The surface this nanobody covers on its target, a type II toxin-antitoxin system RelE/ParE family toxin from the Bacteroidota/Chlorobiota group, is formed mainly by two helices and the strand near the N-terminus. It mixes hydrophobic side chains with charged and polar ones. All structures and outcomes here are model predictions, untested by experiment.

Target: MKVISSQKFEKDLNKFPKITIDRIITKIKDLETGKENLDIRKLKSGSDYRLRVGDYRIIFEYDKLENETVILLHTVIHRKDAYK

Starting nanobody: QVQLVESGGGSVQAGGSLRLSCAASGNVSSLYDMGWFRQGPGKEREGVASISLYLGTTYYTDSVKGRFTISQDNAKNTIYLQMNSLKPEDTAMYFCAGARVVRFRSFLKGGPDYWGRGTQVTVSS

Modelled complex:
């Protein structure tokens, strides 16, 4: 399943230390390959999902391009910032 | 720091093929994306192809889709650009580039941090 990033996701991800970026990218690879036991939940409104990576949450949606489902990455946030 | 060294440029007739290589050295574990840019005579430098080193996902500018293939060999810290069905308009100086920040698709739109010195590709009619 192909991953498509937004400019916002790239900006938000790159604020973190390298070790955090590496953890998040590893989980994005797991999401791309359909690995089991990922901590994914659908958010209450809209079409967005949340993948938990430790204290971080990757916000994404599934999008469709003709015969393909893609993963569209919207943002990544620390859980302390999730209650704004 | 990261050093990028291109090779494989040259002259070829239209319809021919070339394979470019770019070897990365130095702090190569800091790179997230690598790719190729090109600059023709009197033109702005433009993105050609890129690869996410961690995901293996590839991106191409429209004018090269189906003709060029980017690939990587992680054991050698090297990326390649296989260029097939070459046209005179592909004539340019080709630059390897790399990024220390995650760029994915946006790499081709001016995301690199490191640049090689370039290798010339000339395609004659």
């Amino acid at each position: 399943m192909k991953v498509i990033s937004s400019q916002k996701f790239e900006k938000d991800l790159n604020k973190f230390p390298k070790i955090t970026i590496d953890r998040i990218i590893t989980k994005i690879k797991d999401l791309e390959t359909g690995k089991e036991n990922l901590d994914i939940r659908k958010l209450k409104s809209g079409s967005d999902y949340r993948l938990r990576v430790g204290d971080y949450r990757i916000i994404f949606e599934y999008d469709k391009l003709e015969n393909e489902t893609v993963i569209l990455l919207h943002t990544v946030i620390h859980r302390k910032d999730a209650y704004k | 720091q990261v050093q990028l060294v291109e090779s494989g440029g040259g002259s070829v007739q239209a319809g021919g093929s070339l394979r470019l290589s770019c070897a990365a050295s130095g702090n190569v574990s800091s790179l997230y994306d690598m790719g190729w840019f090109r600059q023709g005579p009197g033109k702005e430098r433009e993105g050609v192809a890129s690869i996410s080193l961690y995901l293996g996902t590839t991106y191409y500018t429209d004018s090269v889709k189906g003709r060029f293939t980017i690939s990587q060999d992680n054991a050698k810290n090297t990326i390649y650009l296989q260029m097939n069905s070459l046209k005179p308009e592909d004539t340019a100086m080709y630059f390897c580039a790399g990024a220390r920040v995650v760029r994915f698709r946006s790499f081709l739109k001016g995301g690199p941090d490191y640049w090689g010195r370039g290798t010339q590709v000339t395609v004659s009619s």

Numbering is sequential along each chain, rather than by an antibody scheme. Every mutation is in the binder, and each variant is built on and compared with the best design so far.

What does Thr58Gly do in CDR2, where the threonine only grazes target Lys2? It is predicted to be advantageous and is kept. Binder Tyr54 now packs against target Asp22, and binder Leu55 and Tyr59 reach target Val3, although binder Tyr32 loses target Ile25. Glycine's flexibility may let the loop settle against the strand.

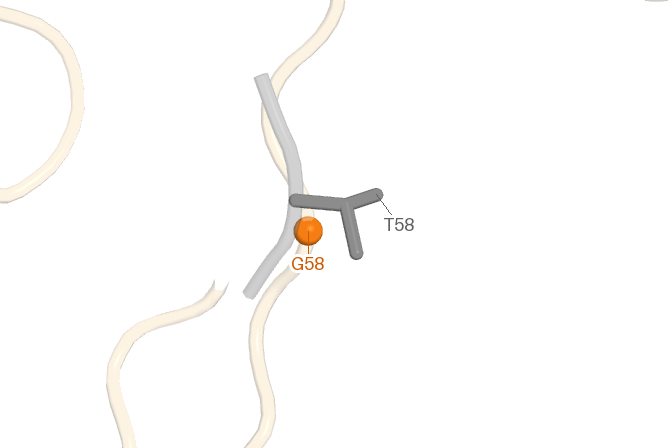
Thr58Gly, with no target residue near enough to draw; close-ups show the old side chain in gray, the new in orange and target residues in blue. The close-ups each come from a single predicted structure, whose polar contacts are dashed; the text counts only contacts that most of the models share.

How does Phe104Asp fare in CDR3, where the ring rests on target Ser5 and Ile25? It is predicted to be severely damaging. No reliable pose emerges, probably because a small, charged group cannot replace a ring on a partly hydrophobic surface.

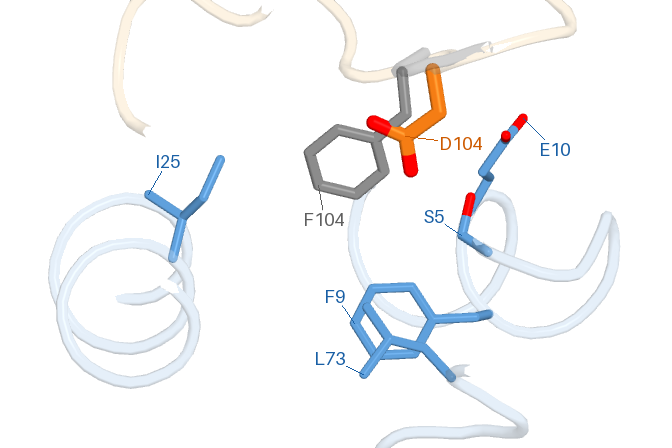
Phe104Asp, overlaid on the earlier pose, with target Ser5, Phe9 and Ile25.

Nearby, binder Val102 packs against target Leu13 and Ile25 and hydrogen-bonds through its backbone to target Asn14. What follows from Val102Gly? The change is predicted to be highly damaging, leaving the pose uncertain. Glycine presumably leaves those hydrophobic residues uncovered.

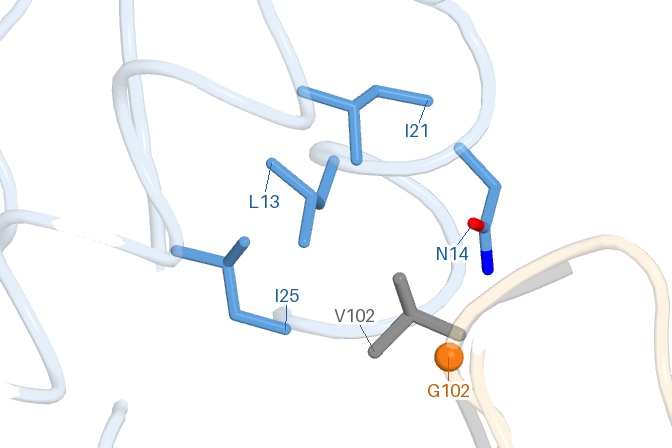
Val102Gly, overlaid on the earlier pose, with target Leu13, Asn14 and Ile25.

What about Leu55Gly, at a CDR2 residue touching target Val3, Ile28 and Lys29? This is predicted to be very damaging, and the binder cannot be placed reliably. The leucine likely provides a hydrophobic bridge between strand and helix.

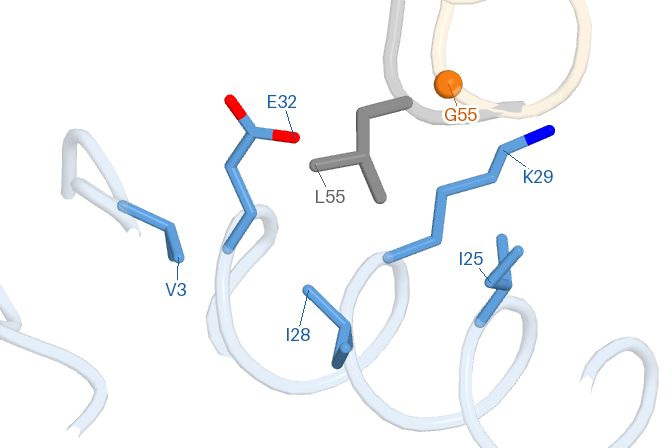
Leu55Gly beside target Val3, Ile28 and Lys29.

What if the same leucine changes through Leu55Phe, while Gly58Pro replaces the glycine grazing target Lys2? The pair is predicted to be severely damaging, with no dependable pose. The ring may crowd its site, or proline may constrain the loop, but the effects cannot be separated.

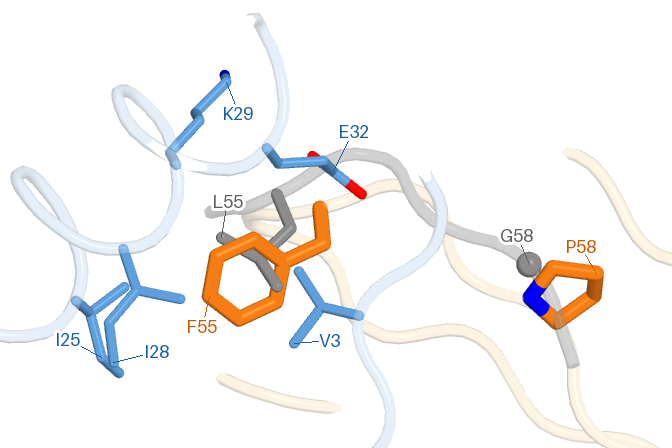
Leu55Phe and Gly58Pro, with target Val3, Ile28 and Lys29.

Binder Thr57 lies against target Lys2 and hydrogen-bonds to target Glu32. How does Thr57Asn compare? It is predicted to be advantageous and joins the design. Asparagine keeps both contacts and adds a hydrogen bond to the backbone of target Val3, plausibly because its amide can bridge two partners. Binder Gly58 gains a backbone hydrogen bond to target Lys2, and binder framework residue Lys65 forms a salt bridge with target Glu66.

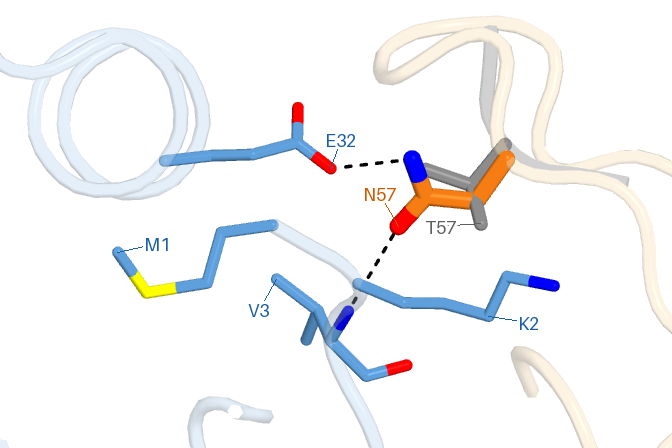
Thr57Asn with target Lys2, Val3 and Glu32.

What comes of Tyr54Trp, where the tyrosine hydrogen-bonds to target Asp22 and packs on both it and Ile25? This variant is predicted to be strongly damaging. Tryptophan retains only Ile25, binder Asn57 and Gly58 lose their contacts with target Lys2, and binder Phe104 leaves target Val3. In this setting, the larger ring may shift the binder off the strand.

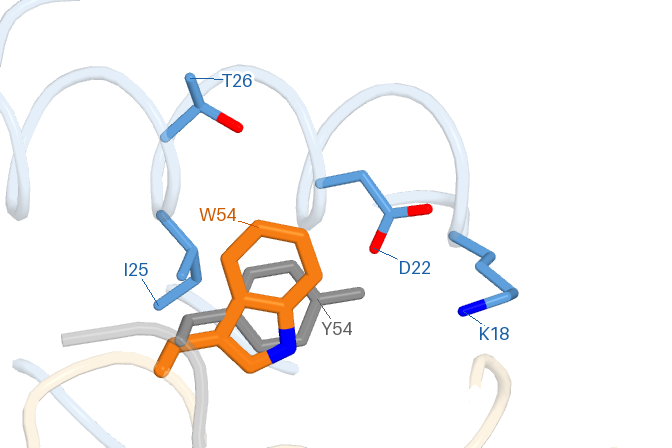
Tyr54Trp with target Asp22, Ile25 and Thr26.

And when that tyrosine undergoes Tyr54Trp alongside Val28Thr, at a CDR1 position with no steady target contact? The combination is predicted to be highly damaging. Tryptophan packs on target Asp22 and Ile25, and its backbone bonds to target Lys29. Yet the same Lys2 contacts vanish and binder Leu55 leaves target Val3, again suggesting a weakened hold on the strand.

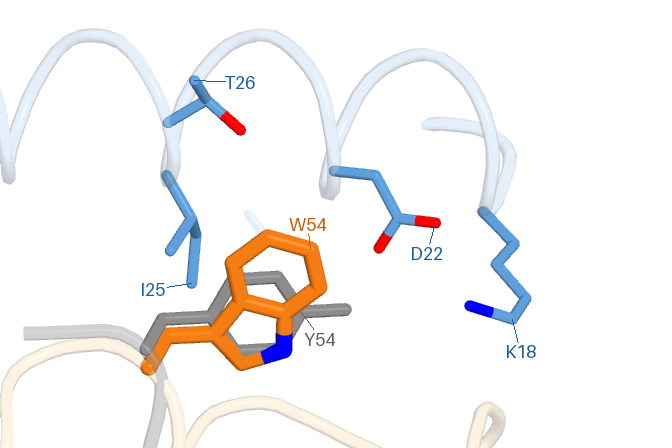
Tyr54Trp in the variant with Val28Thr, near target Asp22 and Ile25.

Binder Ser30 brushes target Lys18, while binder Phe104 now covers target Val3, Ser5 and Ile25. What do Ser30Thr and Phe104Asp do together? They are predicted to be severely damaging, with no trustworthy pose. The aspartate is the likely cause, having had this effect alone.

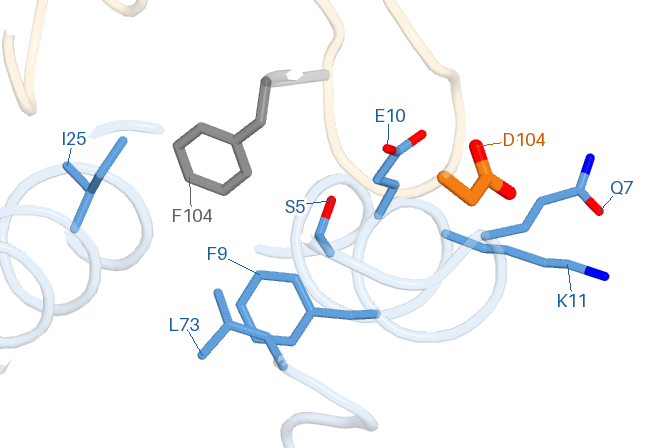
Phe104Asp from the variant with Ser30Thr, overlaid on the earlier pose, with target Ser5, Phe9 and Ile25.

How about Phe104Val at that same ring, paired with Arg105Gly, where the arginine only skims target Ile4 and Leu65? This variant is predicted to be very damaging, and its placement is uncertain. Valine may be too short, or glycine may loosen CDR3; neither is tested alone.

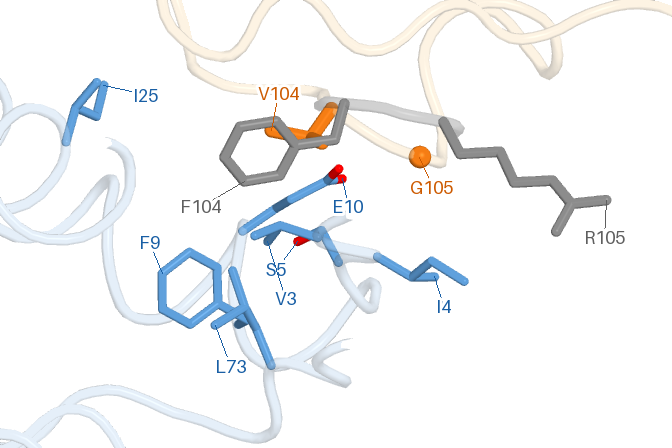
Phe104Val and Arg105Gly, with target Val3, Ile4, Ser5 and Ile25.

What does Val101Tyr bring to a CDR3 position packed against target Asn14? It is predicted to be strongly damaging. Tyrosine still touches Asn14, but binder Asn57 and Gly58 lose their target Lys2 contacts, and the salt bridge to target Glu66 breaks. The local contact does not explain these distant losses.

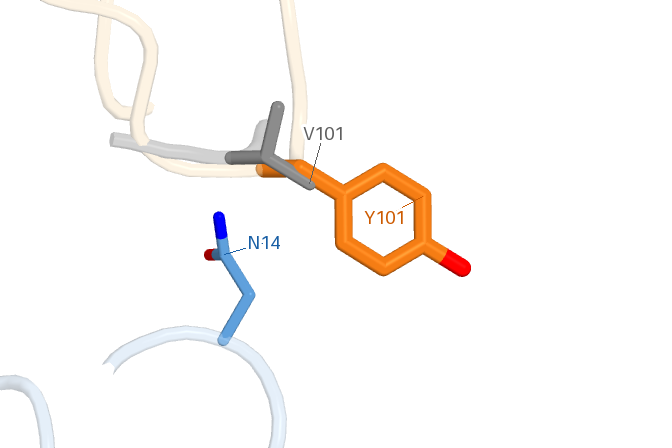
Val101Tyr beside target Asn14.

How does Phe104Trp suit the patch of target Val3, Ser5 and Ile25 beneath the phenylalanine? The swap is predicted to be highly damaging. Tryptophan trades Val3 for target Phe9, and the backbone of binder Arg105 bonds to target Glu10, but binder Tyr54, Leu55 and Asn57 each lose a packing contact. The extra bulk may displace CDR2.

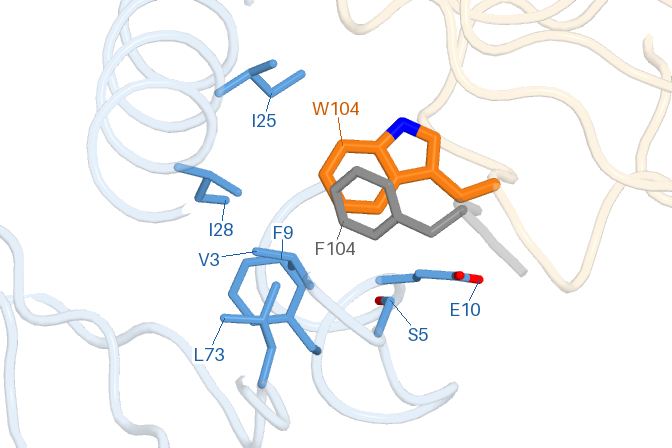
Phe104Trp with target Val3, Ser5, Phe9 and Ile25.

Binder Tyr54 engages target Asp22 and Ile25, and the backbone of binder Gly58 bonds to target Lys2. What happens with Tyr54Phe plus Gly58Tyr? Together they are predicted to be severely damaging, and no clear pose forms. Losing the hydroxyl at 54 or adding bulk at 58 could be responsible.

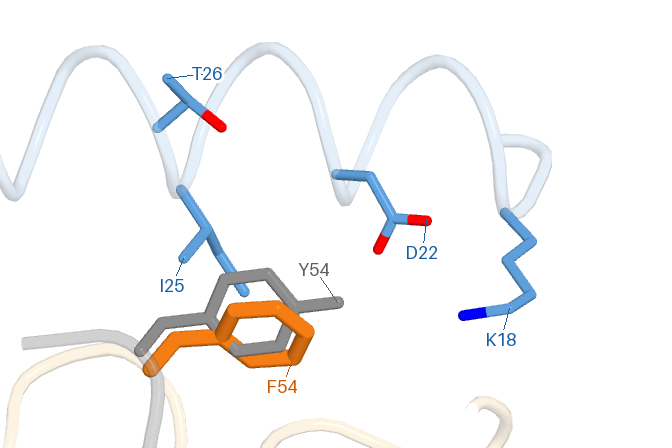
Tyr54Phe in the variant with Gly58Tyr, near target Asp22 and Ile25.

What of Val102His with Arg103Asn, where the valine engages target Leu13, Asn14 and Ile25 and the arginine grazes target Ser5 and Glu10? The result is predicted to be very damaging, with no reliable pose. A polar ring may fit the hydrophobic site poorly, though the lost positive charge could also matter.

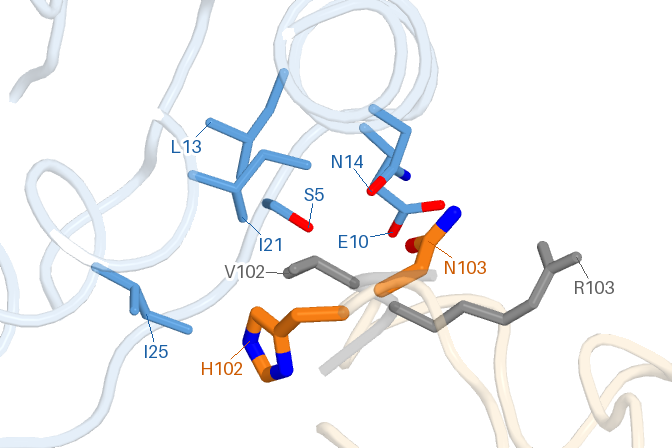
Val102His and Arg103Asn, overlaid on the earlier pose, with target Glu10, Leu13 and Ile25.

Where does Tyr54Val lead, replacing the ring that meets target Asp22 and Ile25? It is predicted to be damaging, though less drastically. Valine keeps Ile25 and gains a backbone hydrogen bond to target Lys29, but appears too short to reach Asp22.

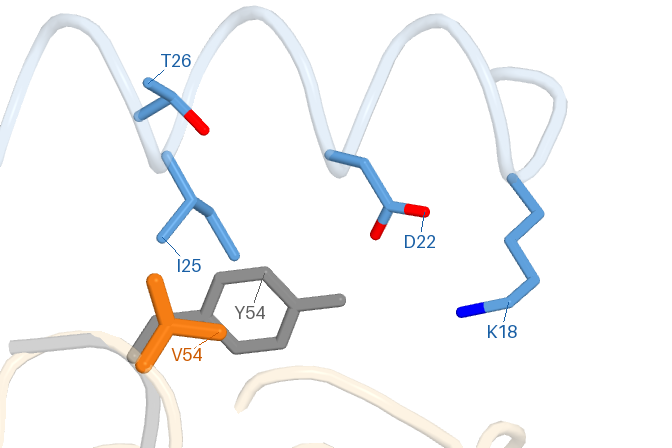
Tyr54Val with target Asp22 and Ile25.

What is the effect of Val102Pro, given the valine's packing on target Leu13 and Ile25 and its backbone bond to target Asn14? It is predicted to be strongly damaging. Proline keeps the packing and adds target Ile21, but the Asn14 bond disappears, and binder Asn57 and Phe104 lose target Val3. Proline's rigid backbone, which lacks an amide hydrogen, is a plausible cause.

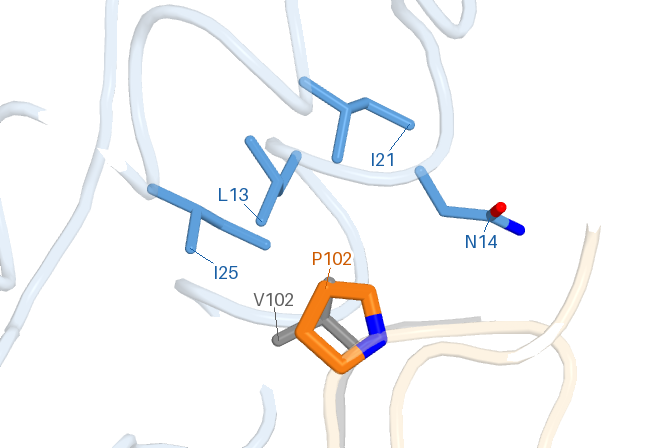
Val102Pro with target Leu13, Asn14, Ile21 and Ile25.

What happens when Tyr54Trp, at the tyrosine facing target Asp22 and Ile25, is combined with Val101Tyr, at the valine touching target Asn14? The pair is predicted to be advantageous, and both mutations are carried forward. Tryptophan packs on Asp22 and Ile25 without the old hydrogen bond, tyrosine packs on Asn14, and the strand contacts survive. Each mutation alone was predicted to be very damaging, and the contacts do not reveal why they work together.

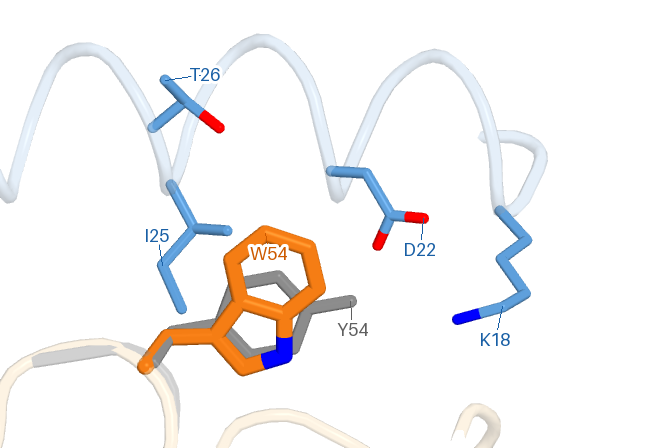
Tyr54Trp in the variant with Val101Tyr, near target Asp22 and Ile25.

What does Asp113Ser do at a CDR3 position without steady target contact? It is predicted to be highly damaging. Serine makes no steady contact either, yet binder Asn57 loses target Lys2, binder Phe104 loses target Val3, and the salt bridge to target Glu66 disappears. The aspartate may help shape CDR3.

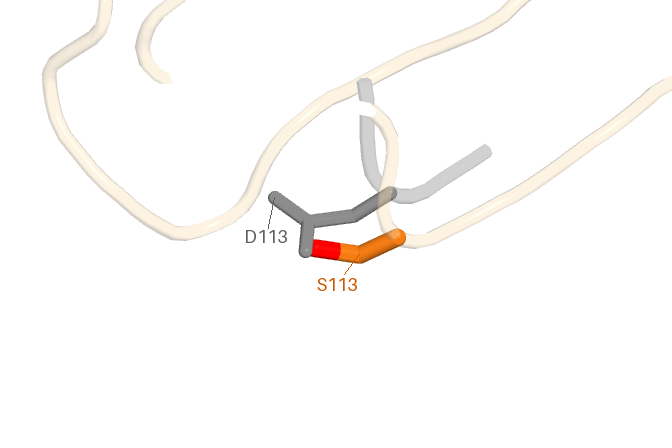
Asp113Ser, with no target residue near enough to draw.

The best design overall carries Tyr54Trp, Thr57Asn, Thr58Gly and Val101Tyr. It is predicted to be far better than the start, with moderate confidence in its interface.

Final nanobody: QVQLVESGGGSVQAGGSLRLSCAASGNVSSLYDMGWFRQGPGKEREGVASISLWLGNGYYTDSVKGRFTISQDNAKNTIYLQMNSLKPEDTAMYFCAGARYVRFRSFLKGGPDYWGRGTQVTVSS

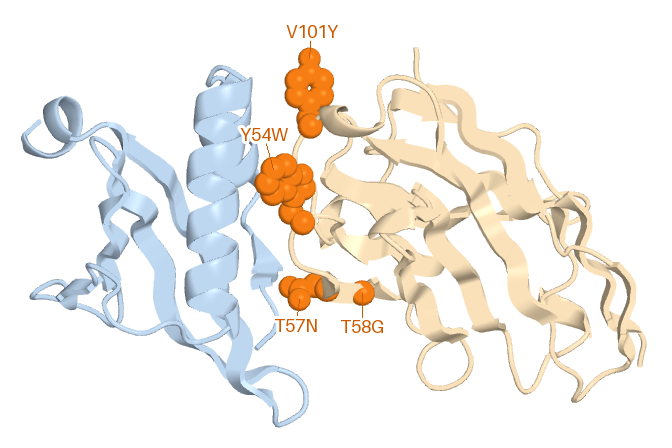
The final complex, with the target pale blue, the binder pale orange and side chains that differ from the start as orange spheres.

The predictions favor three hydrophobic anchors on the binder: Leu55 against target Val3, Ile28 and Lys29; Val102 against target Leu13 and Ile25, with its backbone bonded to Asn14; and Phe104 against target Val3, Ser5 and Leu73. Along the target's strand, they favor asparagine at binder position 57 and glycine at 58, which hydrogen-bond to target Val3 and Lys2 respectively. Binder position 54 suits an aromatic side chain reaching target Asp22 and Ile25, with tryptophan favored only alongside binder Tyr101. Polar contacts from CDR1 to target Lys18 and Asp22, and from binder Ser106 to target Glu10, appear in both the starting and final designs, though their importance is not isolated.

The predictions argue against glycine at binder position 55 or 102, proline at 102, and aspartate or tryptophan at 104. They also caution against replacing binder Asp113 merely because it makes no steady contact, and against any change that costs the hold on target Lys2 and Val3.